# Mutating a minibinder against a cytochrome c family protein

The target is a cytochrome c family protein from Verrucomicrobiota.

Target sequence: MKKNFYKVLAAGMFSLCLNSSLFSQDVMKDGKKFYDMNCAACHQPTGTGVPGVYPPLSGVKIVNGGSKRVVAIILNGLQGPCKVDGTQYNGVMQPWKAILSDDRIAAVATYIRQSWGNKGTPVTVEQVKAAREEYKSRTAPLSEADLNAIPDEDIKP

Starting binder sequence: EEEKREAVVRRRSELLNKVITQPLSREEKREILREIYELIMKLDPEDARFFLHSFAAQALSHPPFKSVLTEEEKEVYREALREQ

The two are predicted to dock like this:
């Protein structure tokens, strides 16, 4: 009886582990797909950007900090002078809230925050939905001042 | 199909990086934008729609690209953004 019980438990646990692994791969695979489609032309497949033109995403504080700032930039865009880890930029990042659904923004933001050595937390669809509601009336891109006013913390749905 | 998408992404990234980093003429930049559009239109319809949305948004938004487009070309991209 004890030997048969362990065999049944082991088989069940193995199946659950496989499902979890496939789910995790799907989120990062989708995130890469949408990053490549929407972001990589400017920020590059390596997340290194173009110095002085497009900021890097690899190893930067705003990507590795709380999710509020990254998701706000993706939704609303960012325009005008700003410093990214000591380097000066002055350009335009378009808003994506009208083009990408919540699940795609969540996947892309997760991919960015967990690629190229970044160690940010995942971004959930519920977090993106909450952020979209927060910014529903906003029509202007973020400035650096707007970005700095956002707390460095994860979105609380 | 995934290999097809990745090949298009790689080529688009190479061409756009060239537009950004090299001293290209206005006509050379326009030809690269046309080549990227043609690559996108070779994908399966669902993937082409998603890539076209991203490409149209970039072509209309970024000064290196939009400054070389005619109004007719801009209208093609505006129409692509209106279509879902």
């Amino acid at each position: 009886m004890k030997k048969n019980f362990y065999k049944v438990l082991a088989a069940g646990m193995f199946s659950l582990c496989l499902n979890s692994s496939l789910f995790s791969q799907d989120v990062m695979k989708d995130g890469k797909k949408f990053y490549d489609m929407n972001c990589a032309a400017c920020h590059q497949p390596t997340g290194t950007g173009v110095p002085g033109v497009y900021p890097p995403l690899s190893g930067v504080k705003i990507v590795n900090g709380g999710s509020k700032r990254v998701v706000a930039i993706i939704l609303n865009g960012l325009q005008g002078p700003c410093k990214v880890d000591g380097t000066q930029y002055n350009g335009v990042m378009q808003p994506w809230k009208a083009i990408l659904s919540d699940d795609r923004i969540a996947a892309v933001a997760t991919y960015i925050r967990q690629s190229w050595g970044n160690k940010g937390t995942p971004v959930t669809v519920e977090q993106v939905k909450a952020a979209r509601e927060e910014y529903k009336s906003r029509t202007a891109p973020l400035s650096e001042a707007d970005l700095n006013a956002i707390p460095d913390e994860d979105i609380k749905p | 199909e995934e290999e097809k998408r990745e090949a298009v992404v790689r080529r688009r990234s190479e061409l756009l990086n060239k537009v950004i980093t090299q001293p290209l003429s206005r006509e050379e930049k326009r030809e690269i934008l046309r080549e990227i559009y043609e690559l996108i239109m070779k994908l399966d319809p669902e993937d082409a729609r998603f890539f076209l949305h991203s490409f149209a948004a970039q072509a209309l938004s970024h000064p290196p690209f939009k400054s070389v487009l005619t109004e007719e070309e801009k209208e093609v991209y505006r129409e692509a953004l209106r279509e879902q």

Every complex described here is a computer model, so the binding outcomes are predictions, not measurements.

1. What does S54→K, in the binder's third helix, do to the starting design? Prediction: the mutation is computed to be unfavorable, and the starting design remains the baseline. The serine hydrogen-bonds to the backbone of target M37 and rests against target N38. With lysine, the binder finds no reliable placement, so its contacts cannot be read. A long, charged side chain may fit poorly so close to the target's backbone.

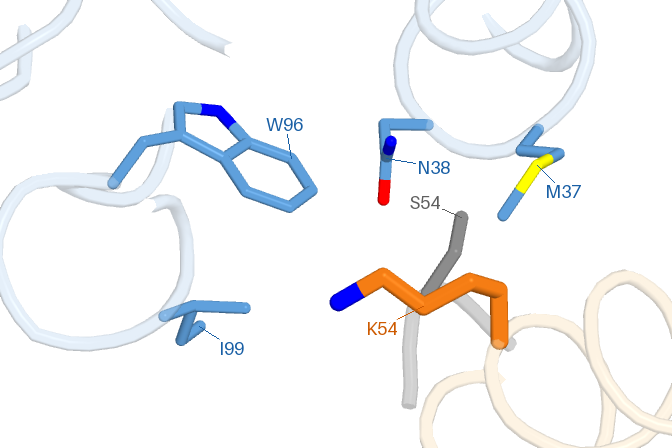
S54→K near target M37, N38 and W96, with the old side chain in gray, the new one in orange and target residues in blue. The close-ups each come from a single predicted structure, whose polar contacts are dashed; the text follows the consensus of the predictions, so the two can differ.

2. How does the binder fare with F50→D and H62→Q? Prediction: the effect is strongly positive, and this mutant becomes the baseline. Phenylalanine 50 lies against target M37 and R104; aspartate keeps the M37 contact and forms a salt bridge with the arginine. In a binder loop, histidine 62 only grazes the target, whereas glutamine lies against target Y54 and hydrogen-bonds to it, to Q94 and to the V92 backbone. Both mutations supply plausible polar partners, though their separate contributions are unknown.

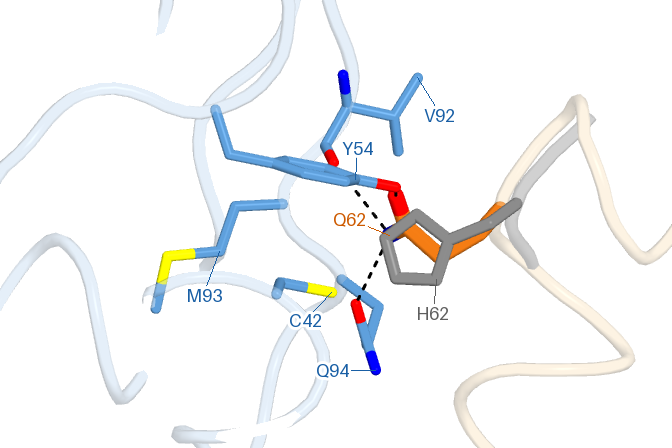
H62→Q beside target Y54, V92 and Q94.

3. What happens with S13→F, I20→N and S61→T together? Prediction: the combination is very harmful, so the baseline stays. Phenylalanine 13 adds target Q44 to the serine's contact with P45. But asparagine 20 gives up isoleucine's hold on target V53 and Y54, and threonine 61 slips away from target Q94. Binder Q62 also loses Y54. Putting a polar amide against a hydrophobic patch is one likely cost among several.

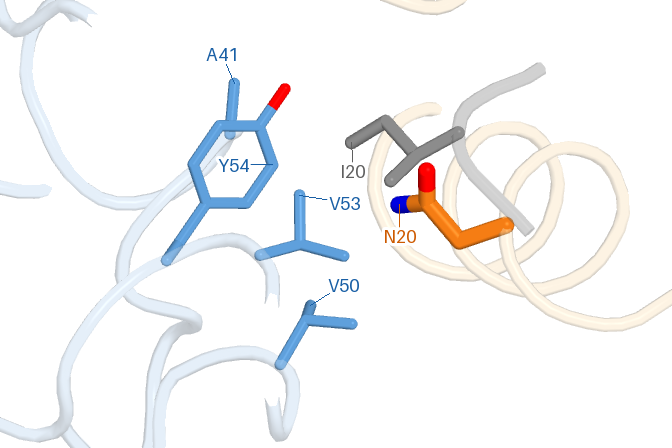
I20→N near target V50, V53 and Y54.

4. What about R12→M, F51→W and Q62→L? Prediction: this mutant is computed to be highly unfavorable and is set aside. Arginine 12 hydrogen-bonds to the backbone of target D36 and M37, while methionine makes no lasting contact. Leucine 62 cannot form any of glutamine's side-chain hydrogen bonds and only skims target Q94. Tryptophan 51 meets target M37 as phenylalanine does. The whole binder shifts, plausibly because two polar anchors disappear at once.

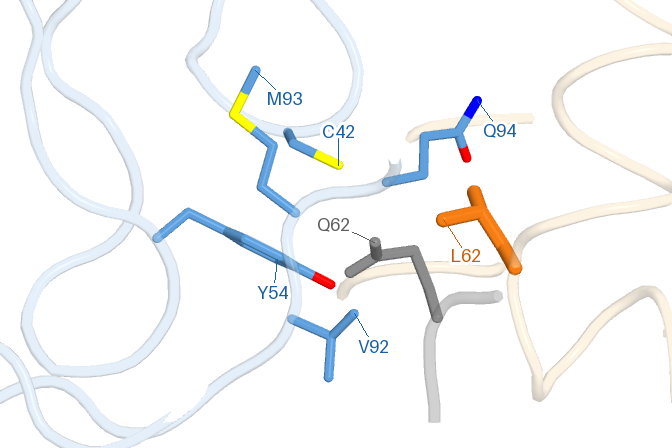
Q62→L alongside target Y54, V92 and Q94.

5. How do A7→E, S13→A and I20→V in the first helix play out? Prediction: together they are helpful, and all three enter the baseline. Position 7 has no stable target contact either way. Alanine 13 still meets target P45, and valine 20 still meets target V53 and Y54. Binder L16 gains contacts with target C42 and Y54, although binder R12, S54 and Q58 each lose a hydrogen bond. The smaller side chains may let this helix settle closer.

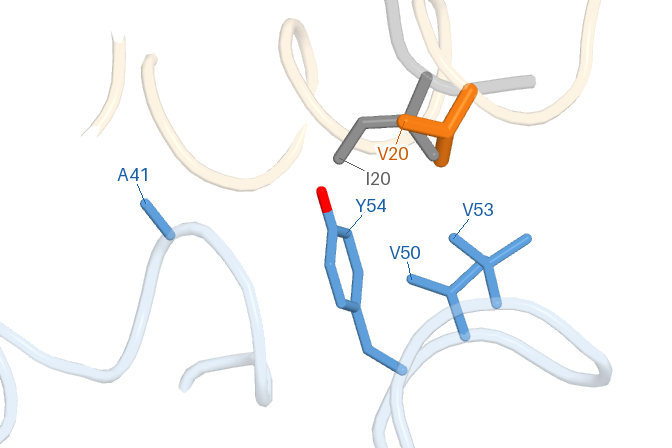
I20→V next to target V50, V53 and Y54.

6. What follows from A57→D with Q62→R? Prediction: the effect is negative, leaving the baseline in place. Aspartate 57, like alanine, only brushes target Q94. Arginine 62 leans on Q94 but loses glutamine's hydrogen bonds to it, to target Y54 and to the V92 backbone. Binder S61 loses its bond to Q94 too, while R12 regains one to the backbone of target D36. Arginine can donate hydrogen bonds, but its length and shape may not suit these partners.

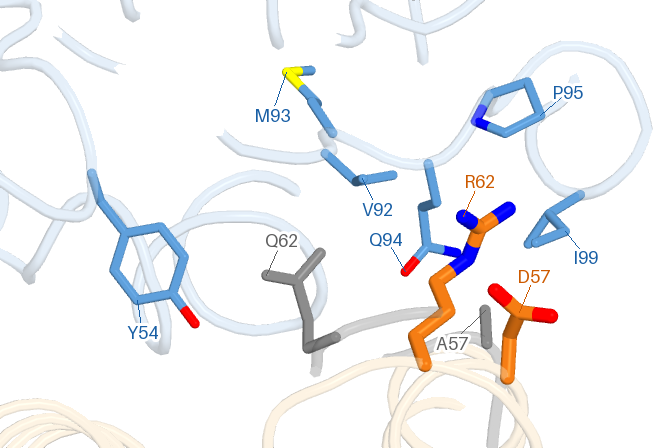
Q62→R and A57→D near target Y54, V92, Q94 and I99.

7. How does the pair D50→R and Q58→L perform? Prediction: it is severely harmful and is not kept. The mutant has no dependable modeled position on the target. In the baseline, aspartate 50 pairs with target R104, whereas glutamine 58 has only glancing contacts. Replacing a salt bridge with two facing positive charges is the natural suspect, though the leucine may contribute.

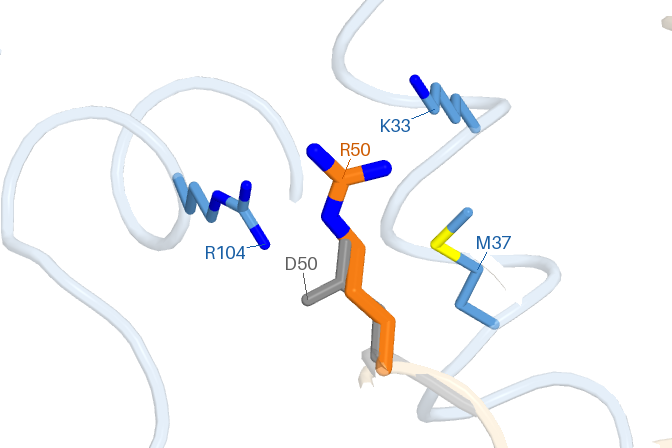
D50→R, overlaid on the baseline's pose, near target K33, M37 and R104.

8. What is the effect of N17→H combined with A57→D? Prediction: the pair is computed to be unfavorable, and the baseline holds. Histidine 17 settles against target V50, which asparagine only grazes, and aspartate 57 now hydrogen-bonds to target Q94. Meanwhile binder S61 loses its own bond to Q94, and Q62 loses target Y54. Both mutants carrying A57→D lose that S61 bond, hinting that the aspartate disturbs its neighbors.

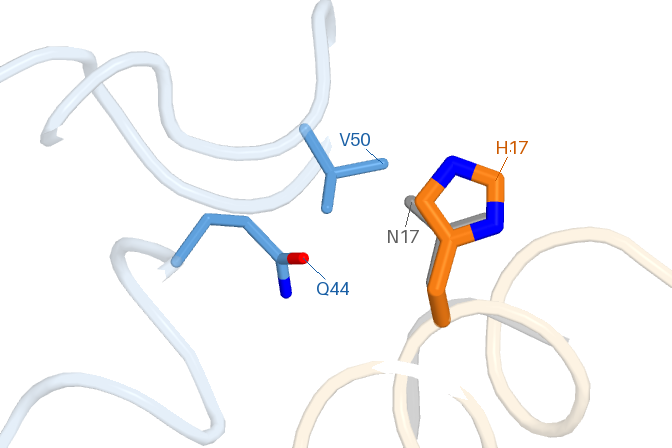
N17→H beside target Q44 and V50.

9. Where do R5→E, A13→G and D47→F take the design? Prediction: their joint effect is negative, so none is carried forward. Arginine 5 and aspartate 47 make faint contact with target M37, and neither replacement holds on to the target. Glycine 13 loses alanine's contact with target P45. Removing that methyl group may leave a gap, and glycine also tends to destabilize helices.

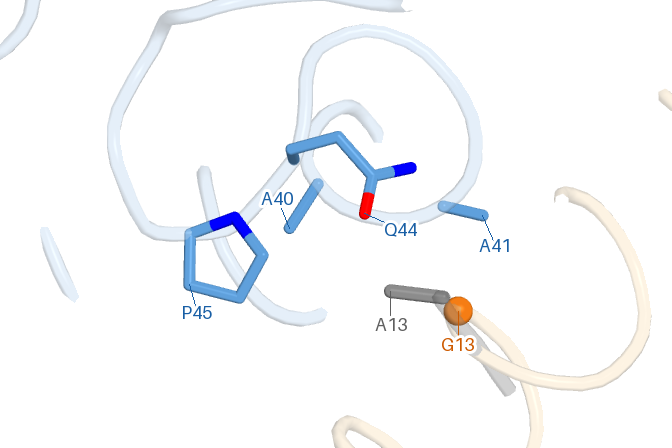
A13→G near target A41, Q44 and P45.

10. What does V9→T do on its own? Prediction: it is helpful, and the baseline now includes it. Both side chains rest against target D36, and binder R5 gains a contact with target K33. Threonine keeps valine's branched shape but swaps a methyl for a hydroxyl, which may be more comfortable beside a carboxylate. No new hydrogen bond appears at position 9, so that explanation is tentative.

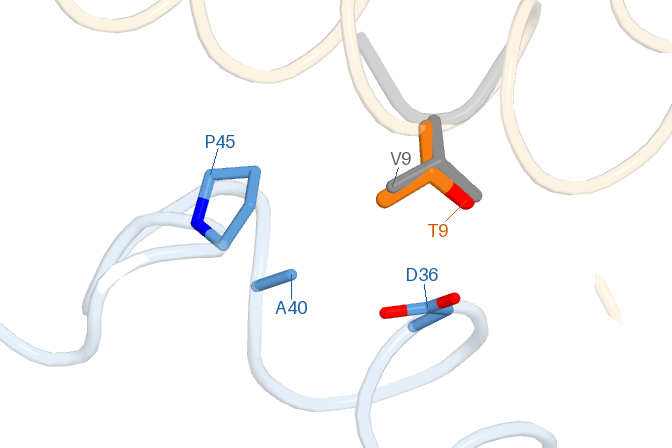
V9→T by target D36, A40 and P45.

11. How does T9→N fare alongside Q84→L? Prediction: the mutant is computed to be unfavorable and is dropped. Asparagine 9 still touches target D36, but binder E6 loses its salt bridge with target K32, and D47 leaves target M37. Unlike the glutamine, leucine 84 reaches target I99, as does binder L81, yet these additions apparently do not compensate. Position 9 may need threonine's shape as well as its polarity.

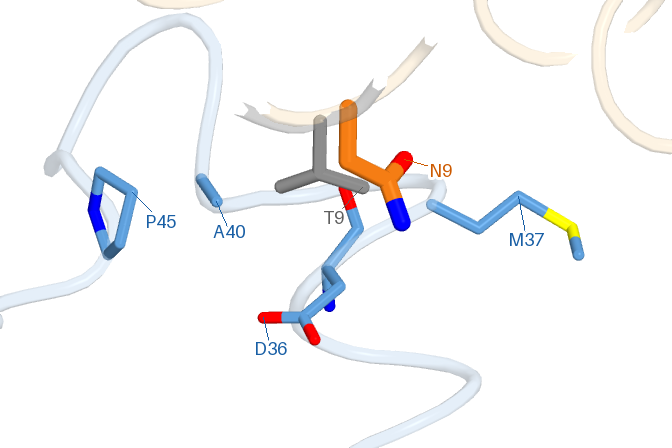
T9→N close to target D36, M37 and A40.

12. What comes of V20→P and Q62→I? Prediction: the effect is strongly negative, and the baseline is unchanged. Proline 20 keeps valine's contact with target V53 but loses Y54, and it may distort the helix. Isoleucine 62 forfeits glutamine's hydrogen bonds to Y54 and the target's V92 backbone. Binder L16 also comes off Y54, so the tyrosine loses close contact on several sides. A new contact between binder P63 and V92 seems a poor trade.

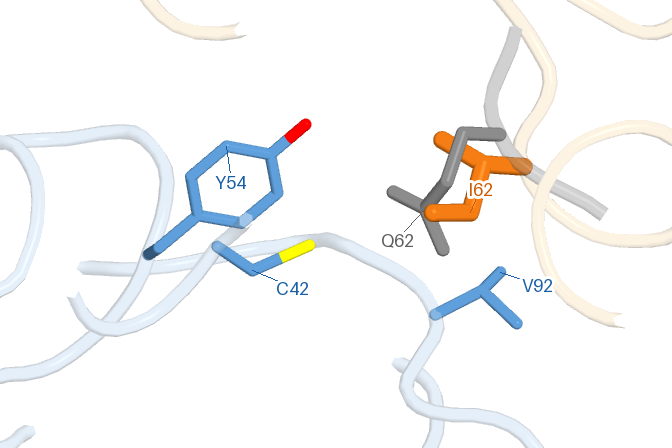
Q62→I near target C42, Y54 and V92.

13. What happens with T9→F, A13→R and S67→D? Prediction: the set is very harmful and is discarded. Phenylalanine 9 reaches target M37 as well as D36. Arginine 13 stays on target P45 but loses alanine's backbone hydrogen bond to Q44, and position 67 remains out of contact. Binder R12 lets go of target A41, and L16 of target C42 and Y54. The two bulky side chains may prop the first helix away from the surface.

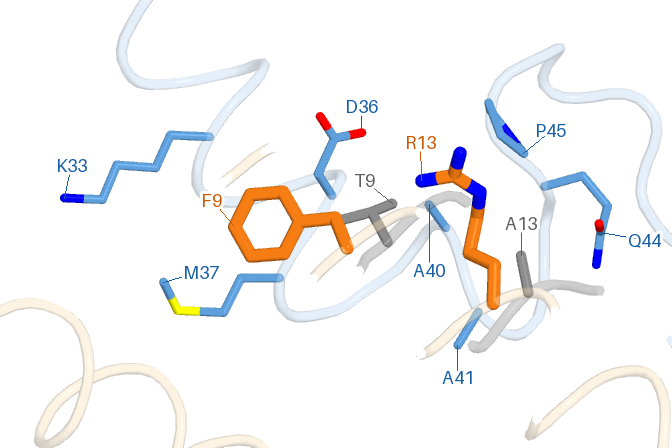
A13→R and T9→F facing target D36, M37, Q44 and P45.

14. How about S54→M with Q84→W? Prediction: this pairing is computed to be highly unfavorable, so the baseline stands. Methionine 54 preserves serine's contacts with target N38 and W96, but not its hydrogen bond to the M37 backbone. Binder Q62 also loses target Y54. Position 84 has no lasting contact before or after. Taken with the lysine result, this suggests that position 54 needs a small hydrogen-bonding side chain.

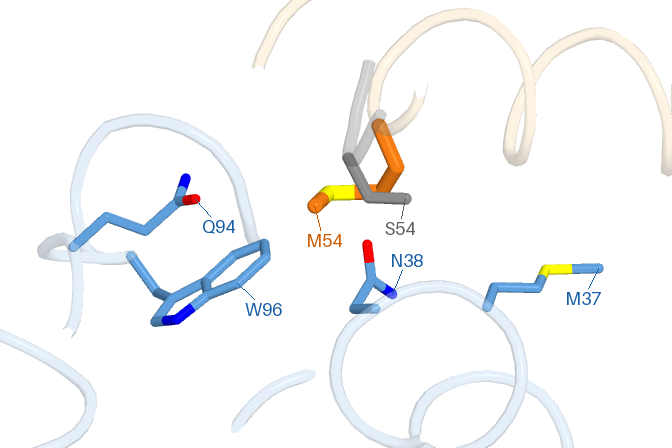
S54→M among target M37, N38 and W96.

15. What do N17→A and H53→K bring? Prediction: the effect is positive, and both join the baseline. Alanine 17 skims target Q44 and V50 just as asparagine does, and position 53 has no stable target contact with either side chain. Elsewhere, binder L81 gains a contact with target I99. The contacts do not readily explain this result, although both new residues generally suit helices better than those they replace.

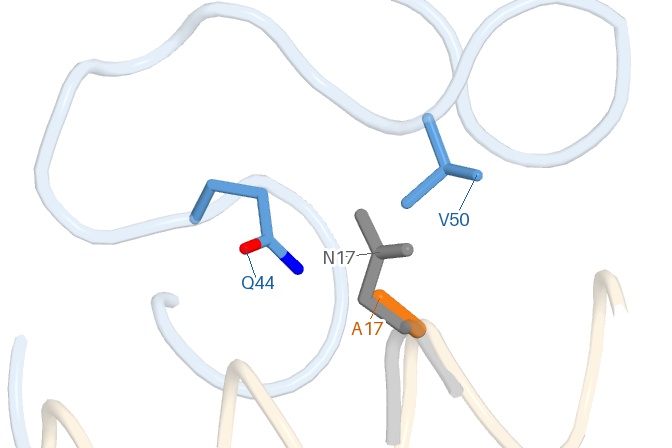
N17→A adjacent to target Q44 and V50.

16. What is the result of L52→R and V76→I? Prediction: the pair is harmless but offers no clear gain, and the baseline is retained. Neither position, in the binder's third and fifth helices respectively, holds a contact with the target before or after. That probably explains why even a new charge makes little difference.

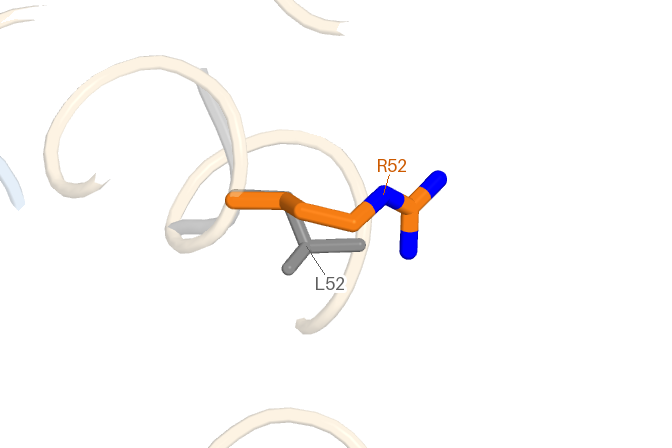
L52→R, with no target residue near enough to be drawn.

17. How does the binder respond to E1→Q and P64→Q? Prediction: the effect is neutral, and the mutations are not adopted. Position 1 is the binder's N-terminus, and position 64 lies in its fourth helix, just past the Q62 loop. Neither engages the target consistently with the old or new side chain, so the interface seems indifferent to this pair.

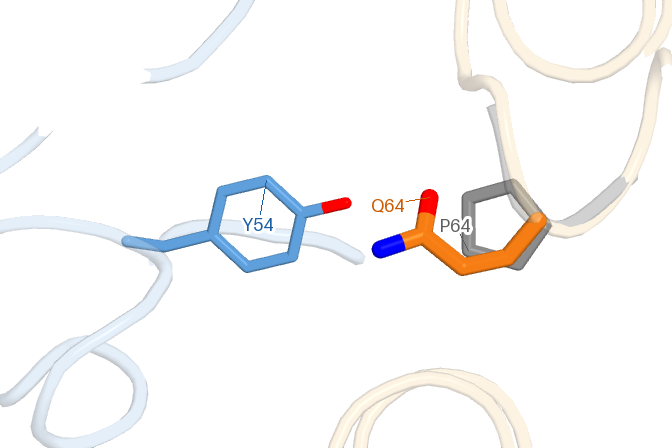
P64→Q in the vicinity of target Y54.

The best design overall is mutant 15, which carries A7→E, V9→T, S13→A, N17→A, I20→V, F50→D, H53→K and H62→Q. It is predicted to bind far better than the starting design, and its interface is modeled with confidence.

Final binder sequence: EEEKREEVTRRRAELLAKVVTQPLSREEKREILREIYELIMKLDPEDARDFLKSFAAQALSQPPFKSVLTEEEKEVYREALREQ

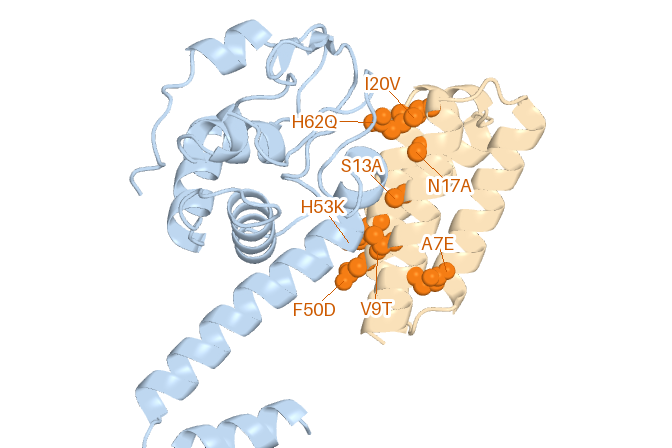
The whole final complex, with the target in pale blue, the binder in pale orange and side chains that differ from the start as orange spheres.

So what does this target want from a binder? Along the first helix, the predictions favor compact side chains: threonine at 9 beside target D36, alanine at 13 against target P45, and valine at 20 on target V53 and Y54. Between them, binder L16 covers target A41, C42 and Y54. Binder R12 hydrogen-bonds to the target's M37 backbone, and E6 pairs with target K32.

On the third helix and the following loop, the models favor well-matched polar groups: aspartate at 50 opposite target R104, serine at 54 for the M37 backbone, serine at 61 for target Q94, and glutamine at 62 bridging target Y54 and the V92 backbone. Binder F51 adds hydrophobic contact with M37.

The predictions argue against bulk at 9, 13 and 54, glycine at 13, asparagine at 9 or 20, proline at 20, a positive charge at 50, aspartate at 57, and leucine, isoleucine or arginine at 62. Most of these appear only in combination with other mutations, so individual blame is uncertain. Across the mutants, the designs that fare best in the models keep target Y54 in contact with both the first helix and binder Q62.